Interviewer: What chemical problem does this site on the HTH iclR-type domain-containing protein from Gammaproteobacteria pose?

Designer: A binder has to cover greasy side chains on helices while accommodating the polar groups and acidic loops beside them. Every structure here, and every gain, loss or tie, is a computational estimate rather than a measurement.

Interviewer: The target sequence is: MIEDDDTHRLQQALAALQAACPELDPSAVVVLLATREYRATGRDKGINTALLAQQLGFEHAMVYRAATELETRGYISSTPVGGASPALRLMPL

The starting minibinder, 84 residues long, is: SGISFDELLDGSREVVKRGKKKYPKNPWRQRAGDLLEDHIKRIKKKRLKSPIVLETARLIALLAFKGTPEDEEIEELFRRYAER

Here is the predicted structure of the unmutated complex.
Amino acid sequence: MIEDDDTHRLQQALAALQAACPELDPSAVVVLLATREYRATGRDKGINTALLAQQLGFEHAMVYRAATELETRGYISSTPVGGASPALRLMPL
Amino acid sequence: SGISFDELLDGSREVVKRGKKKYPKNPWRQRAGDLLEDHIKRIKKKRLKSPIVLETARLIALLAFKGTPEDEEIEELFRRYAER
């Protein structure tokens, strides 16, 4: 559950990302923030793009595209998730 | 005293539309505003009431309208929704 103090922290982190990464599309900034927040929860594995899309309320194709932009620019690394469905596991760099 | 889920989404969408017209020469705000409009439309269509989904909408609103009255208007709608 997100509290008001956590909301303020996330807003500050988002503003800092926007300032530091002016070349990123707004969708990529949001996906990057979420990828970093997921990893900060102490999980050994990164979040996959399908789960991230579900949790944030985005279409998977948009998240996949944003992740590709982030990896191309060096903000994350990705590995394919096994199976038939195209999904990526995202690790912040 | 508060507002409904549909009032939150409809009100926020109207603020976004007005904000995009008000700041037409800022490409970042235009792209973030488009993202927010699409996100609100999807939230309403699929009835996505998850706190994380709604917080994501608030974060996109910040990207689009930080430092403007429109940001404050959207935040106020979310506060009123939370008061239910």

Its second and third helices face the target. Each round mutates the parent sequence, the best design so far. Is aspartate in place of the binder's Thr56 beneficial, detrimental or neutral?

Designer: Strongly detrimental, by prediction. Threonine, on the third helix, rests against the target's Phe58, while the variant has no reliable pose. Burying a charge beside that ring is probably costly.

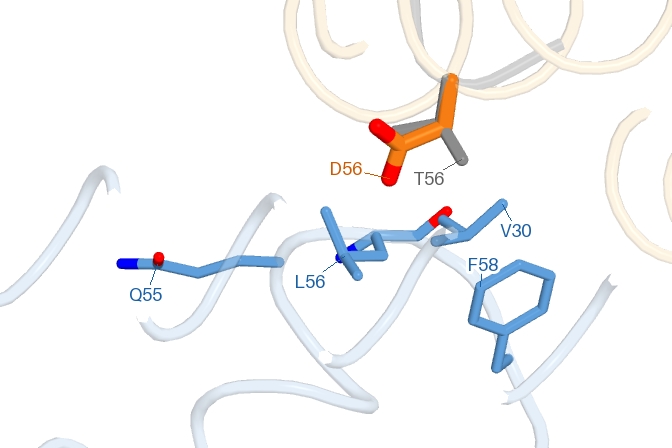
Aspartate in place of Thr56, overlaid on the parent's pose near Val30, Gln55, Leu56 and Phe58, with the old side chain gray, the new orange and target residues blue. Here and below, any dashes link polar atoms that lie close in one sampled model; the discussion ignores those that don't recur across predictions.

Interviewer: What's the verdict on arginine in place of the binder's Lys66?

Designer: Favorable, with stronger predicted binding, so it enters the parent sequence. This loop lysine grazes the target's Ala15, and arginine also brushes Gln18. Its longer reach may help, though such faint contacts explain little.

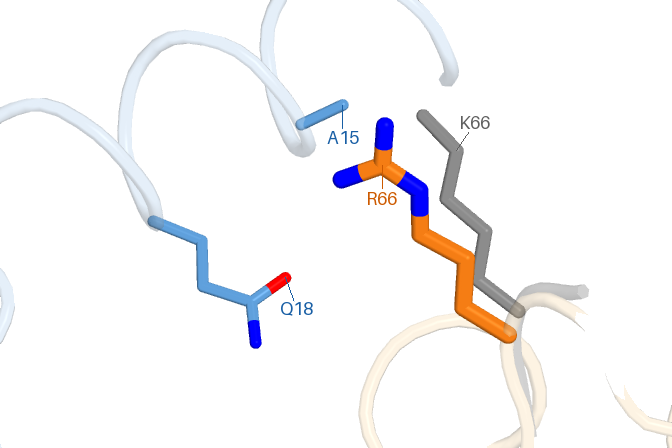
Arginine in place of Lys66, near the target's Ala15 and Gln18.

Interviewer: How would you describe the impact of proline in place of the binder's Leu62, with glutamine in place of Arg66?

Designer: Very negative, most likely. Leu62 lies against the target's Gln11 and Arg66 skims Ala15 and Gln18, but the variant cannot be placed with confidence. Proline may disrupt the third helix, although either mutation could contribute.

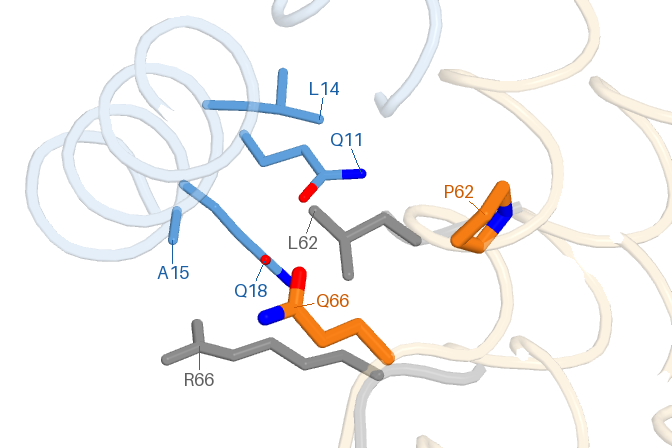
Proline at 62 and glutamine at 66, overlaid on the parent's pose near the target's Gln11, Leu14, Ala15 and Gln18.

Interviewer: How does histidine in place of the binder's Leu63 affect the favorability of binding?

Designer: It goes down sharply in the prediction. This third-helix leucine nestles against the target's Leu14, Gln18 and Pro26. Histidine gains a hydrogen bond to Gln18 but loses Pro26, and the binder's Leu59 leaves Leu14. The bond apparently cannot repay the lost nonpolar fit.

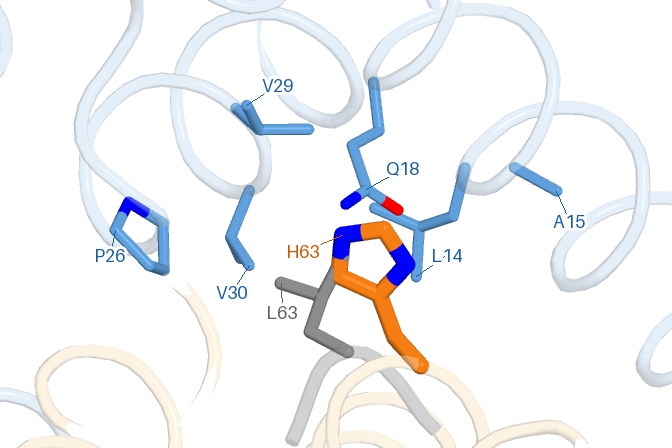
Histidine in place of Leu63, among the target's Leu14, Gln18 and Pro26.

Interviewer: With glutamate in place of the binder's Leu48 and glutamine in place of Glu75, is the variant better, worse or the same?

Designer: Much worse, as modelled. Leu48, in a loop, grazes the target's Gly57, and Glu75, on the fourth helix, grazes Gln11. Neither replacement holds a contact, and the binder's Leu59 trades the target's Leu10 and Gln11 for Leu33. The interface seems to shift, but neither mutation can be singled out.

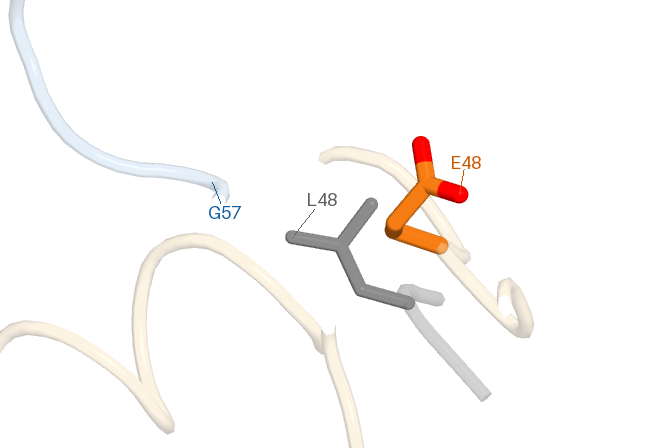
Glutamate in place of Leu48, near the target's Gly57.

Interviewer: Choose a label for isoleucine in place of the binder's Leu35, with valine in place of Leu48.

Designer: Highly detrimental, the prediction says. On the second helix, Leu35 covers the target's Pro26 and Ser27; isoleucine keeps Ser27 but exchanges Pro26 for Phe58 and Met62. Valine loses the faint touch on Gly57. These contacts don't readily explain so large a drop.

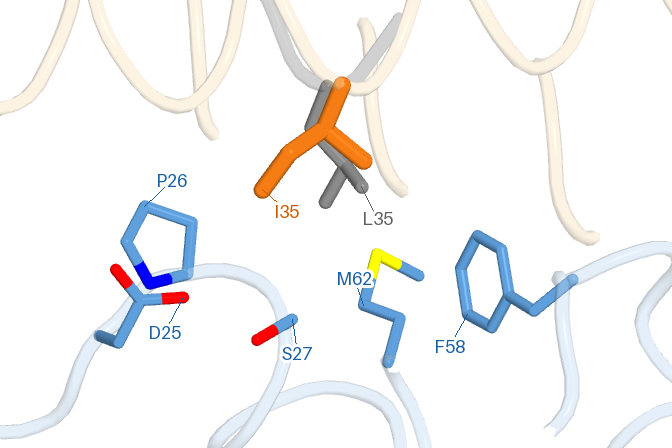
Isoleucine in place of Leu35, near the target's Pro26, Ser27, Phe58 and Met62.

Interviewer: And the verdict on aspartate in place of the binder's Arg42?

Designer: Unfavorable, with far weaker predicted binding. This second-helix arginine hydrogen-bonds to the backbone of the target's Gly57 and lies along Phe58 and Glu59. Aspartate gives that up and brings negative charge close to Glu59. Repulsion is a likely factor, even though the binder's Lys46 picks up a salt bridge there.

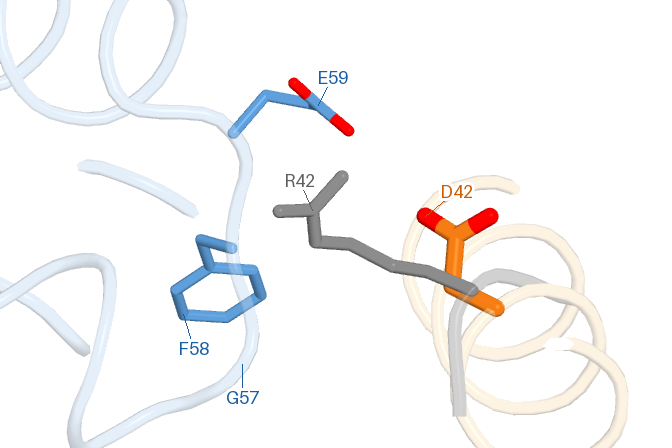
Aspartate in place of Arg42, facing the target's Gly57, Phe58 and Glu59.

Interviewer: What is the impact of threonine in place of the binder's His39, with tryptophan in place of Leu63?

Designer: Most likely a heavy loss. Threonine, on the second helix, keeps the target's Phe58 but loses histidine's hydrogen bond to the backbone of the target's Leu56. Tryptophan retains Leu14 and Pro26, swapping Gln18 for Val29. The missing bond, the added bulk or both could be responsible.

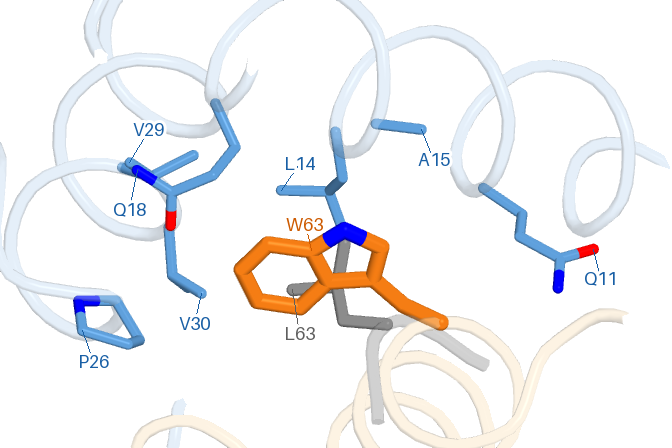
Tryptophan in place of Leu63, with the parent overlaid on the new pose, near the target's Leu14, Gln18, Pro26 and Val29.

Interviewer: How does binding respond to asparagine in place of the binder's Leu62 and serine in place of Leu63?

Designer: Its computed favorability falls steeply. Asparagine lets go of the target's Gln11, while serine loses Leu14 and only skims Gln18 and Pro26. The binder's Arg31 and Ala32 also leave Pro26. Together, these polar side chains probably leave the patch poorly covered.

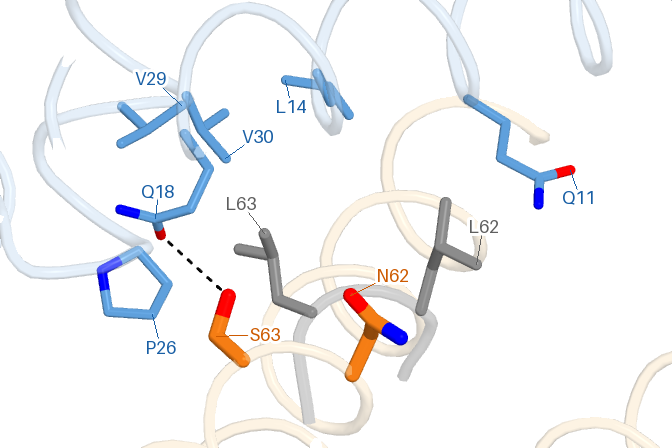
Asparagine at 62 and serine at 63, near the target's Gln11, Leu14, Gln18 and Pro26.

Interviewer: Better, worse or the same with isoleucine in place of the binder's Leu35 and phenylalanine in place of Leu63?

Designer: Far worse, by prediction. Both leucines meet the target's Pro26, whereas the variant has no trustworthy pose. Both replacements are hydrophobic, which suggests that shape matters at one or both positions.

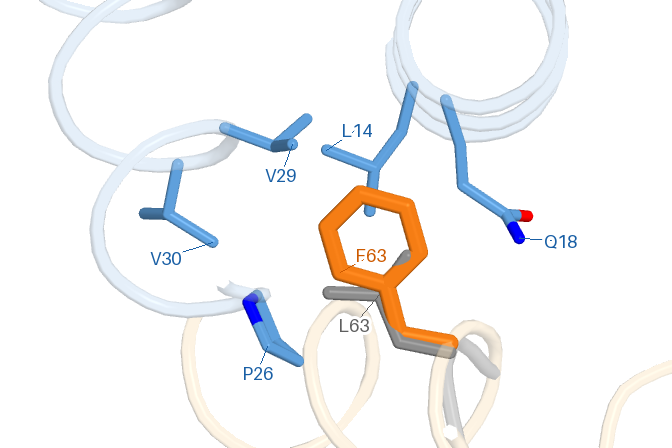
Phenylalanine in place of Leu63, near the target's Leu14, Gln18 and Pro26.

Interviewer: Which label fits methionine in place of both Ile52 and Glu55 on the binder?

Designer: Beneficial, as modelled, and both join Arg66 in the parent sequence. On the third helix, Ile52 only grazes the target's Gln55 and Leu56, while methionine settles against that glutamine. Position 55 keeps the target's Thr7 but loses Ile2, and the binder's Thr56 gains the target's Leu56. Flexible side chains may fit this edge better, though the credit belongs to the pair.

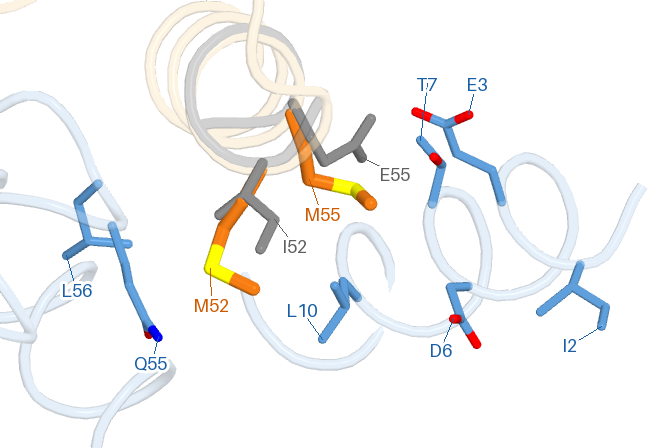
Methionines in place of Ile52 and Glu55, near the target's Ile2, Thr7, Gln55 and Leu56.

Interviewer: What's the verdict on isoleucine in place of the binder's Ala32, with valine in place of Arg66?

Designer: Unfavorable, with much weaker binding expected. Ala32, on the second helix, sits against the target's Pro26, and Arg66 brushes Ala15. No dependable pose emerges for the variant. Isoleucine may crowd Pro26, but losing arginine could also matter.

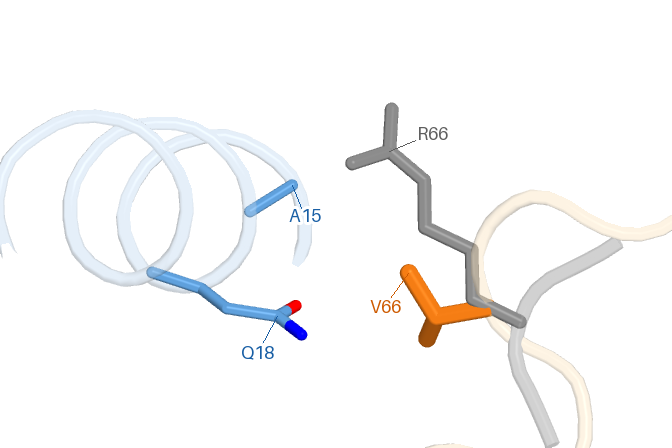
Valine in place of Arg66, overlaid on the parent's pose near the target's Ala15 and Gln18.

Interviewer: How would you describe the impact of arginine in place of the binder's Leu62?

Designer: Negligible, most likely, so leucine stays. Arginine keeps the contact with the target's Gln11 and adds Leu14. Its long hydrocarbon stem can plausibly stand in for leucine.

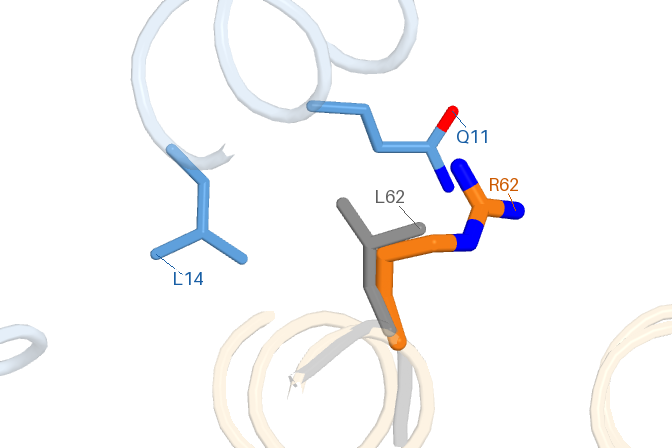
Arginine in place of Leu62, beside the target's Gln11 and Leu14.

Interviewer: How does glutamine in place of the binder's Met55 affect binding?

Designer: It is essentially unaffected in the prediction, and methionine stays. Methionine leans on the target's Thr7; glutamine hydrogen-bonds to Thr7 and the Glu3 backbone and touches Ile2. The binder's Arg58 also gains a salt bridge to the target's Asp4. These polar contacts may only repay the cost of shedding water.

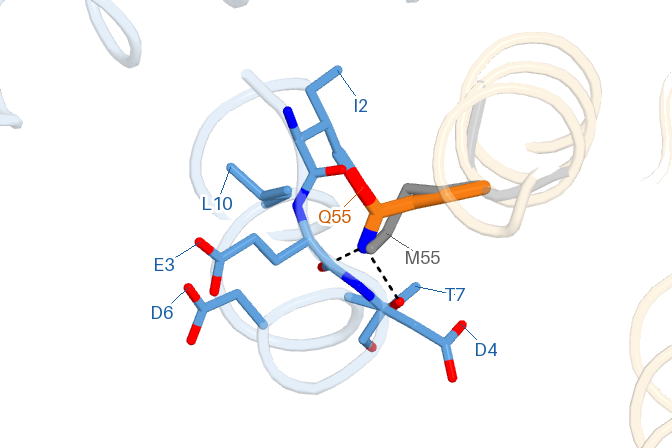
Glutamine in place of Met55, near the target's Ile2, Glu3, Asp4 and Thr7.

Interviewer: Is lysine in place of the binder's Leu48, with tyrosine in place of Met55, better, worse or the same?

Designer: Much worse, as computed. Lysine loses the light touch on the target's Gly57, and tyrosine contacts Leu10 instead of Thr7. The binder's His39 loses its hydrogen bond to the target backbone, and its Leu63 leaves Pro26. The ring may push the binder out of position, though lysine could share the blame.

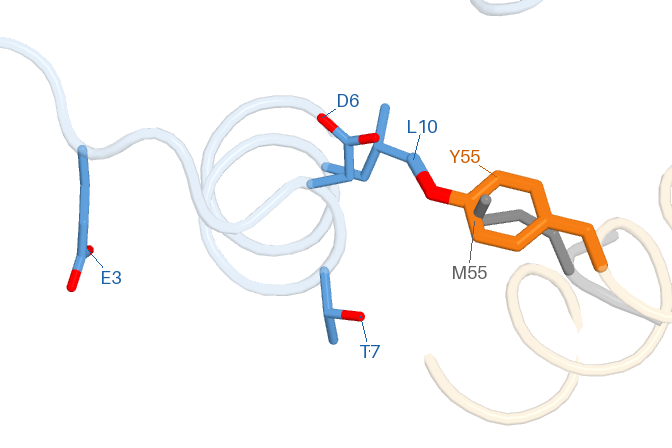
Tyrosine in place of Met55, near the target's Thr7 and Leu10.

Interviewer: Choose a label for isoleucine in place of the binder's Leu59, with aspartate in place of Leu63.

Designer: Severely detrimental, by prediction. These third-helix leucines together cover the target's Leu10, Gln11, Leu14, Gln18 and Pro26, and the variant's pose is uncertain. Charge on that patch is a plausible cause, but isoleucine's share is unknown.

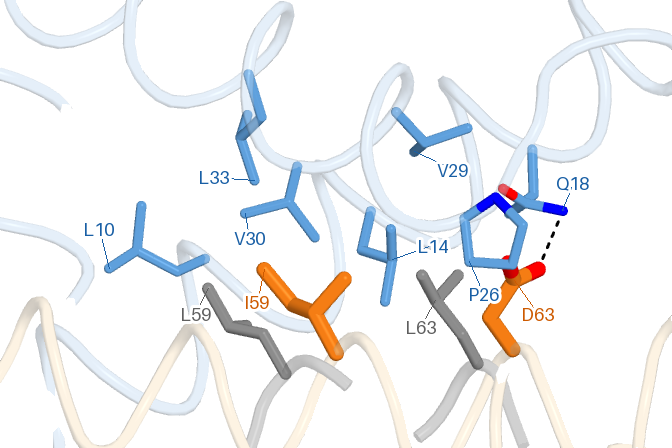
Isoleucine at 59 and aspartate at 63, near the target's Leu10, Leu14, Gln18 and Pro26.

Interviewer: Which design is best overall?

Designer: The one carrying Met52, Met55 and Arg66, predicted to bind far better than the start, with a confidently modelled interface: SGISFDELLDGSREVVKRGKKKYPKNPWRQRAGDLLEDHIKRIKKKRLKSPMVLMTARLIALLAFRGTPEDEEIEELFRRYAER

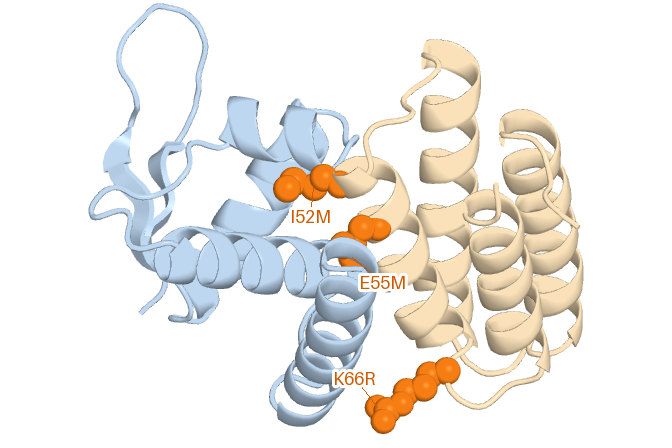
The final complex, with the target pale blue, the binder pale orange and the mutated side chains as orange spheres.

Interviewer: What does this target want from a binder?

Designer: The predictions favor a close-fitting nonpolar center. The binder's Leu59 and Leu63 cover the target's Leu14; its Trp28, Ala32 and Leu35 surround Pro26; and its Thr56 and Ile60 meet Phe58. Around these, the binder's His39 and Arg42 hydrogen-bond to the target's backbone, while its Arg31 and Arg42 pair with the target's Asp25 and Glu59.

At the binder's edges, they favor long, flexible side chains: methionine at 52, methionine or glutamine at 55, leucine or arginine at 62, and arginine at 66. They argue against aspartate at 42 or 56 and against replacing Leu63, although only histidine is tested alone there. Mutations at 32, 35, 39, 48 and 59 fare poorly too, but always in pairs, so those warnings are less certain.